A binder for this site on the crossover junction endodeoxyribonuclease RuvC, from Bacteria candidate phyla, faces a surface of mixed chemistry. Exposed strands, an acidic helix face and a lysine-bearing loop surround small nonpolar patches, so the binder has to cover hydrocarbon while accommodating charges and backbone polar groups. All structures and outcomes here are computed, and none has been tested experimentally.

Target sequence: MRILGIDPGLATTGFAVLEVQNGTKKLLTTGVIRTAKNLNLSERLKEIYKDIQAIIKEYKPNTCAIEQIFFSKNITTGIQVSHARGVVLLALEQASVPYQEFSPSAMKRLLTGNGKADKKSIQKMLCLELGLKSVPKPDDAADALSLALCLSSTLR

Starting minibinder: MDYPATLMPTSSGRPLMFLAPDDETRQLLLEAVNRLEDEGESIYDMPAEEARRRINEAAREILR

Computed backbone of the complex, before any changes:
């Protein structure tokens, strides 16, 4: 089984793909999609869409974990995240990849047993569960990986 | 041999992901990318062709 994790953002979208087999979890790929600020919105969204499609085509995930939308004080940032998120959901739908949403607290609780776990606790769990020397960088990639690992913990 | 991997570019010519032939190569390449990030040389800020060269070089150093 392969699980795609996505941390959407207009400038930077994090992604990770985990393979889960007989309780063993393996990081297959992780990284970020960066779009240039000098591109207009539709061009940036097109790049995100194409790159998500390429990841889906290559790794053929069975399901996806994505962060639940939260309203924030910064309306502009929230709108940009929503645009990127919409493009990701469209790509998942076209590929018939089901997805689940996780709040930050739900993810933390599933990963550590503590819904208020700090960032270092989450990162330590990622390394332990996946046999990594250090978390993937940049942070957006690690965040996407956390979502994928969280979803893996809910599956049989 | 231990470092031959295909790096797929984005539509803008930046790195997207690498395709490794086996699990050991994949783990090596992940470590190489992280080492470059730690040195302040993010592969996501360079052309895909340069990133491929830098990743393979870092991977060879790790194997040494």
């Amino acid at each position: 089984m392969r699980i795609l994790g996505i941390d959407p953002g207009l400038a930077t979208t994090g992604f990770a793909v985990l393979e889960v087999q007989n309780g063993t979890k393996k990081l297959l790929t992780t990284g970020v999609i960066r779009t240039a600020k000098n591109l207009n919105l539709s061009e940036r969204l097109k790049e995100i869409y194409k790159d998500i499609q390429a990841i889906i085509k290559e790794y053929k995930p069975n399901t996806c974990a994505i962060e639940q939308i939260f309203f924030s004080k910064n309306i502009t940032t929230g709108i940009q995240v929503s645009h990127a998120r919409g493009v990701v959901l469209l790509a998942l739908e076209q590929a018939s990849v089901p997805y689940q949403e996780f709040s930050p607290s739900a993810m933390k609780r599933l990963l550590t047993g503590n819904g208020k776990a700090d960032k270092k606790s989450i990162q330590k769990m990622l390394c332990l569960e996946l046999g990594l020397k250090s978390v993937p960088k940049p942070d957006d990639a690690a965040d996407a990986l956390s979502l994928a690992l969280c979803l893996s913990s809910t599956l049989r | 041999m231990d470092y031959p991997a295909t790096l797929m570019p984005t539509s803008s010519g930046r790195p997207l992901m690498f395709l490794a032939p086996d699990d050991e190569t994949r783990q090596l390449l992940l470590e190489a990318v992280n080492r470059l990030e730690d040195e302040g040389e993010s592969i996501y800020d360079m052309p895909a062709e340069e990133a491929r060269r830098r990743i393979n070089e870092a991977a060879r150093e790790i194997l040494r």

Each candidate is made from, and compared with, the parent sequence, meaning the best design so far. Mutations always refer to the binder.

## Candidate 1: L30R

Leu30, in the binder's first helix, rests against target Leu27. With arginine there, the ranking is essentially unchanged and the parent stays. Arg30 keeps the contact and hydrogen-bonds to the Leu27 backbone, perhaps offsetting the cost of a charge.

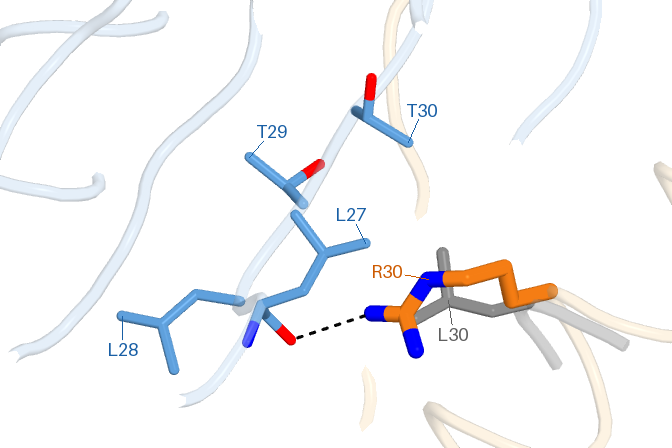
L30R near target Leu27 to Thr30, with the old side chain gray, the new one orange and target residues blue. Here and below, any dashes link polar atoms that lie close in one sampled model; a bond that most other predictions lack is treated as absent in the text.

## Candidate 2: L19N/Y44E

Binder Leu19, on the second strand, touches target Glu58, while the loop residue Tyr44 covers target Gly31, Val32, Arg34 and Pro138. The candidate ranks worse and is dropped. It has no reliable pose, possibly because both mutations remove nonpolar surface.

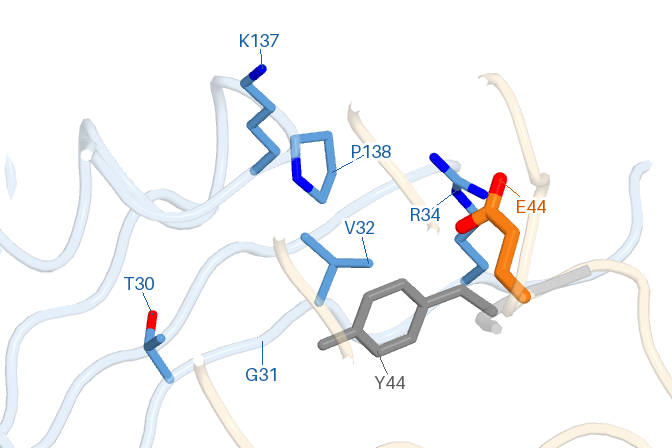
Y44E with target Gly31, Val32, Arg34 and Pro138.

## Candidate 3: E37I

Glu37, in the first helix, lies against target Lys137 without forming a salt bridge. Isoleucine is predicted to bind better, and E37I enters the parent sequence. Ile37 keeps the contact and probably suits the hydrocarbon part of the lysine. Binder Leu30 also shifts from target Leu27 to Pro136.

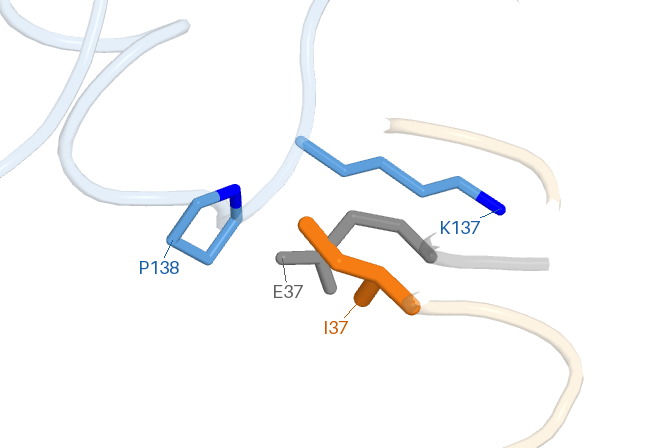
E37I beside target Lys137 and Pro138.

## Candidate 4: L30K

Binder Leu30 now sits on target Pro136. The calculation strongly disfavors lysine, which yields no dependable pose and is discarded. Charge may fit poorly against the proline, although arginine was tolerated in the earlier parent, so charge alone is an incomplete explanation.

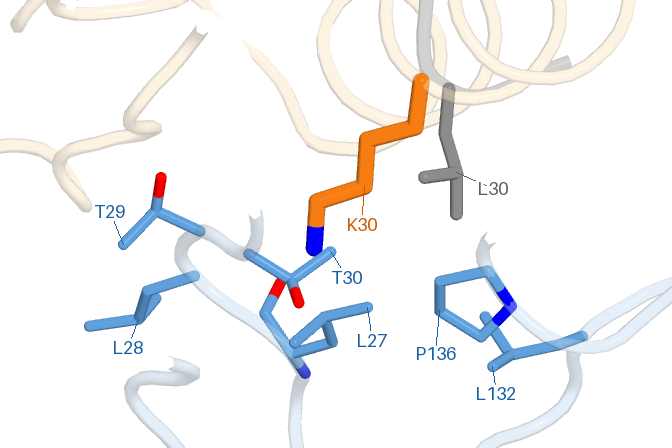
L30K with target Leu27, Leu132 and Pro136.

## Candidate 5: S12N

Ser12, in a binder loop, only grazes target Glu47. Predicted affinity is much lower with asparagine, so serine stays. The complex is not confidently placed, and so light an original contact does not explain the loss.

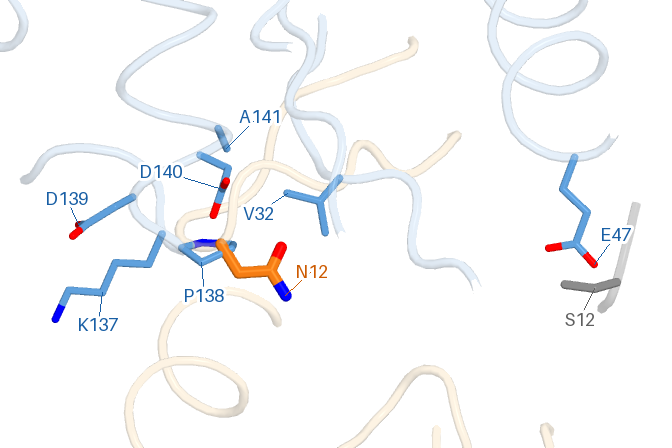
S12N near target Val32, Glu47 and Lys137 to Ala141.

## Candidate 6: R26E/L30F

In the first helix, Arg26 leans on target Leu28 and Leu30 on target Pro136. The pair ranks far worse and is rejected. No trustworthy pose emerges. The aromatic ring may be too bulky, or glutamate may suit its leucine neighbor poorly.

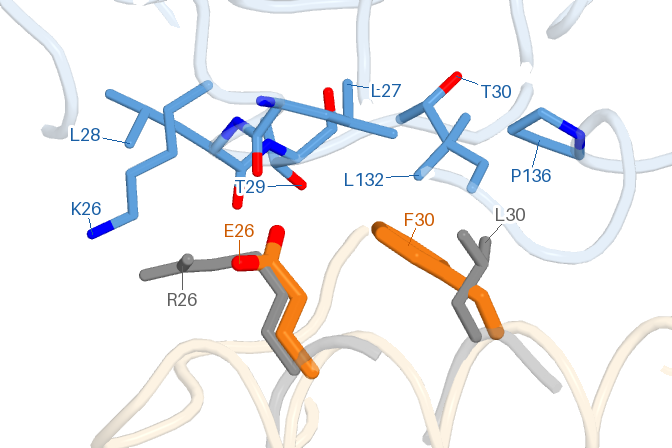
R26E/L30F with target Lys26, Leu27, Leu28 and Pro136.

## Candidate 7: R14F/E31Y

The binder's loop residue Arg14 hydrogen-bonds to the backbone of target Arg34, and its helical Glu31 pairs with target Lys133. This candidate is predicted to bind worse, leaving the parent in place. Phe14 finds no stable partner and Tyr31 only brushes target Ser134, suggesting that polar interactions are lost with little in return.

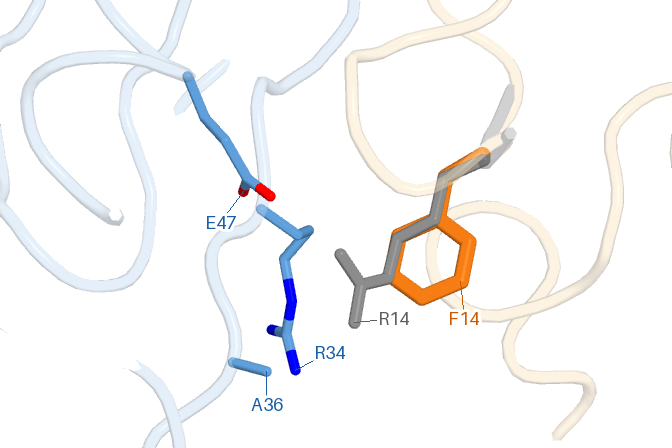
R14F near target Arg34, Ala36 and Glu47.

## Candidate 8: S11L/D45A

Both positions lie in binder loops: Ser11 makes a backbone hydrogen bond with target Asp51, and Asp45 a salt bridge with target Arg34. The combination is strongly disfavored and set aside. Its pose is uncertain. Alanine cannot keep the ion pair and leucine may crowd the target helix, but either could be responsible.

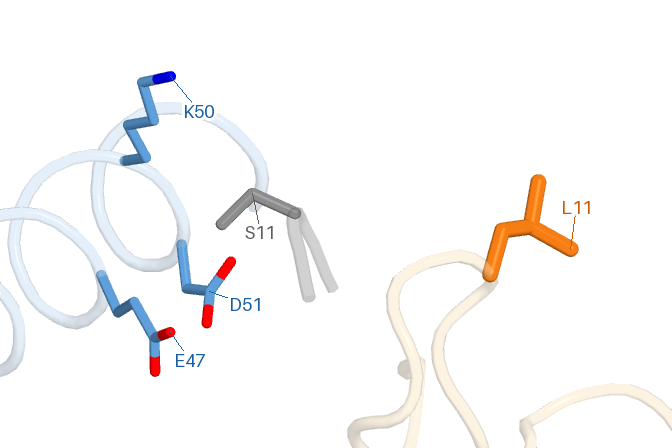
S11L with target Glu47, Lys50 and Asp51.

## Candidate 9: F18P

Phe18, on the binder's second strand, lightly contacts target Thr29 and Tyr59. Proline ranks worse and is not kept. Only a faint contact with Tyr59 remains. Proline lacks an amide hydrogen and restricts the backbone, which plausibly disturbs the strand.

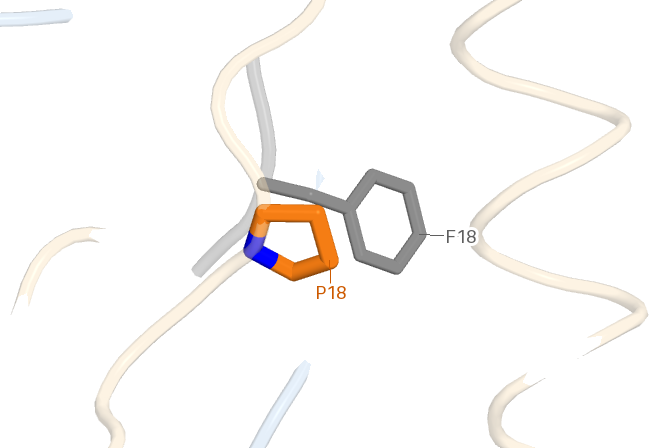
Close-up of F18P, with no target residue near enough to be drawn.

## Candidate 10: L19V/N34Q

Binder Leu19 lies against target Glu58 and Tyr59. Asn34, in the first helix, hydrogen-bonds to target Ser134 and the backbone of Val135 and Lys137, while touching Pro136 and Lys137. Predicted affinity is far lower, and the parent is retained. No credible pose results. Glutamine may overreach the hydrogen-bond network, or valine may fall short of its partners.

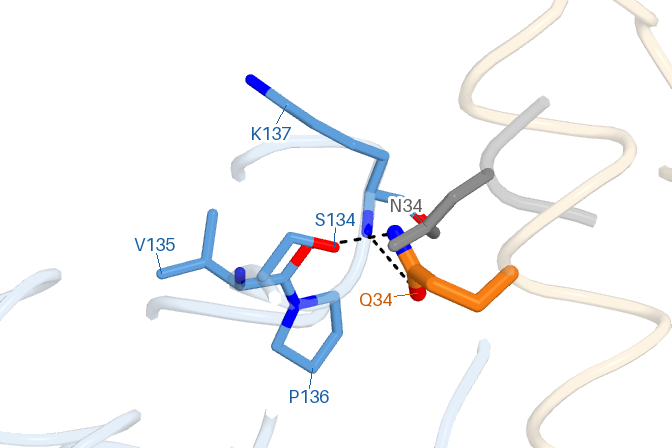
N34Q beside target Ser134 to Lys137.

## Candidate 11: R26H/Y44S

Binder Arg26 contacts target Leu28, and Tyr44 spans target Gly31, Val32 and Pro138. The candidate is predicted to bind much worse and is abandoned. It lacks a well-defined pose. Loss of the tyrosine ring is a plausible cause, as in candidate 2, but neither candidate isolates it.

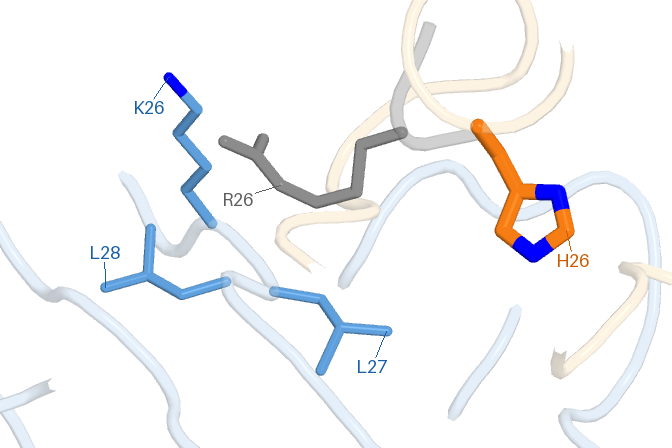
R26H with target Lys26, Leu27 and Leu28.

## Candidate 12: R26V

Arg26, which rests on target Leu28, is here changed alone. The calculation favors valine, and R26V is carried forward. Val26 touches both Leu27 and Leu28 of the target. Binder Phe18 gains a backbone hydrogen bond to target Thr29 and packing with Thr29 and Thr30, while binder Asp23 loses its salt bridge to target Lys26. A compact nonpolar side chain probably lets the binder settle against this strand.

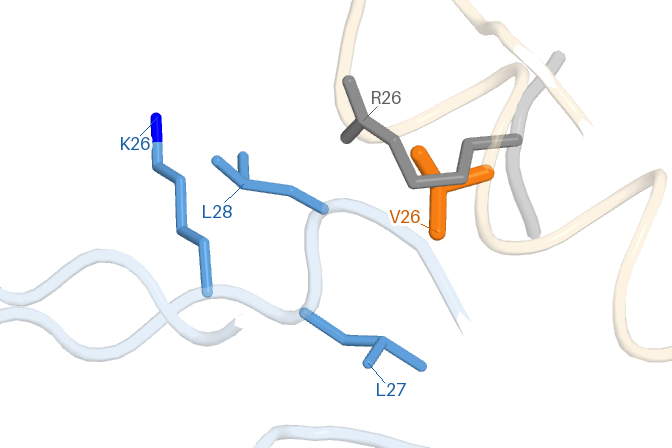
R26V with target Lys26, Leu27 and Leu28.

## Candidate 13: R14E

In the current parent, binder Arg14 only skims target Arg34 and Ala36. Glutamate gives lower predicted affinity and is not adopted. Glu14 lies loosely by target Asp51 and Ala54. Binder Pro15 now meets target Phe15, Asp51 and Ile55, whereas binder Leu16 loses Phe15 and Asp51, and Thr10 loses Asp51. The segment appears to slip, displacing its existing packing.

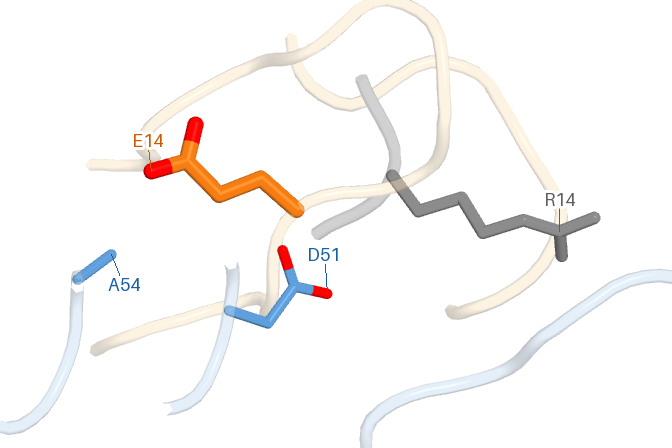
R14E with target Asp51 and Ala54.

## Candidate 14: Q27R/D38V

In the first helix, Gln27 lightly touches target Leu130 to Lys133, and Asp38 packs and forms a salt bridge with target Lys137. The pair ranks much worse, so the parent stands. The binder cannot be placed with confidence. Removing an acid and adding a base beside a lysine-bearing loop may both be costly.

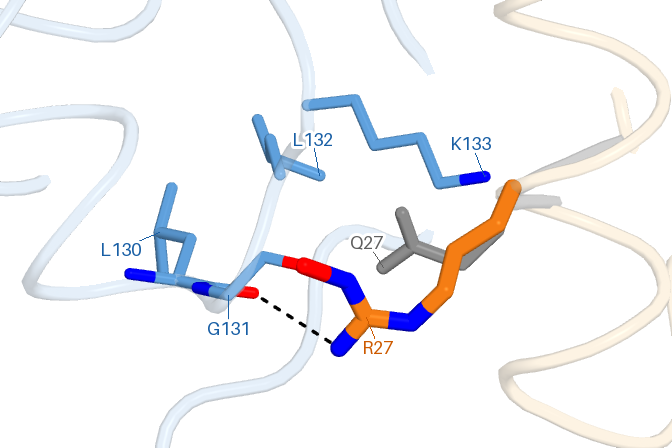
Q27R beside target Leu130 to Lys133.

## Candidate 15: P15L/L30I

Binder Pro15, in a loop, grazes target Val32, while Leu30 contacts target Leu132 and Pro136. This candidate ranks better, and both mutations join the parent. Leu15 still just reaches Val32, and Ile30 keeps only Pro136. Binder Ser11 gains contact with target Lys50, but Phe18 leaves target Thr30 and Glu31 loses its salt bridge to target Lys133. These contacts do not clearly account for the gain.

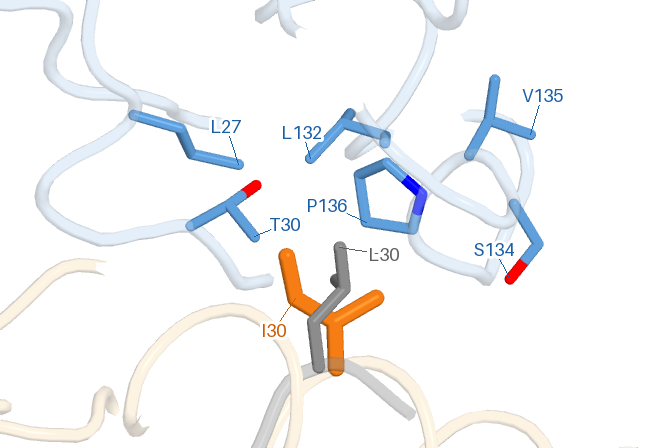
L30I with target Leu27, Leu132 and Pro136.

## Candidate 16: M8L/T10S

Met8, on the binder's first strand, is marginally in contact with target Ala54 and Glu58, and the loop residue Thr10 rests on target Asp51. Predicted affinity is higher, and both mutations are kept. Leu8 barely reaches Glu58 and Ser10 only brushes Asp51. With no added contact, the benefit may lie in the binder's own conformation.

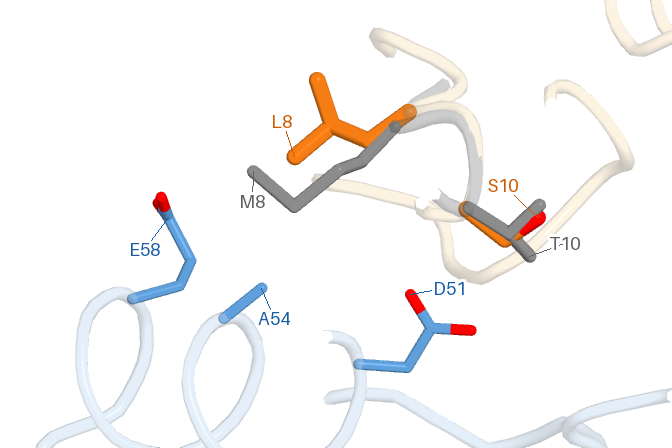
M8L/T10S with target Asp51, Ala54 and Glu58.

## The resulting design

The best design overall carries M8L/T10S/P15L/R26V/L30I/E37I. It ranks far better than the starting minibinder, and its interface is predicted with confidence.

Final sequence: MDYPATLLPSSSGRLLMFLAPDDETVQLLIEAVNRLIDEGESIYDMPAEEARRRINEAAREILR

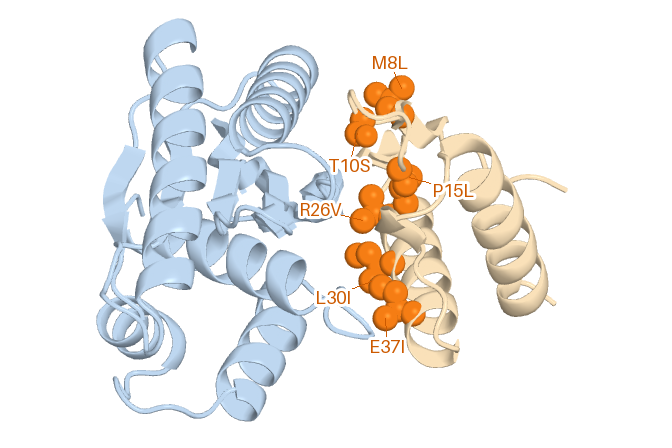
The whole final complex, with the target pale blue, the binder pale orange and side chains that differ from the start as orange spheres.

## What the predictions favor

The predictions favor aliphatic binder side chains at three helix positions: Val26 on target Leu27, Ile30 on Pro136 and Ile37 along Lys137. Mutations at 26 and 37 help individually, whereas Ile30 appears only alongside Leu15.

On the binder's strand, Leu16, Met17 and Leu19 supply nonpolar cover across target Phe15, Asp51, Ile55, Glu58 and Tyr59, and the Phe18 backbone bonds to target Thr29 and Tyr59. The aromatic Tyr44 covers target Gly31, Val32 and Pro138.

Polar binder residues hold the rest. Ser11 bonds to target Asp51, Arg14 to the Arg34 backbone, and Gln27 and Asn34 to the loop from Gly131 to Lys137. The acids Asp38 and Asp45 pair with target Lys137 and Arg34, respectively. Support for keeping these polar residues and Tyr44 comes mostly from paired mutations, so their separate contributions are uncertain.

The single mutations that the calculation argues most directly against are lysine at binder position 30, asparagine at 12, glutamate at 14 and proline at 18.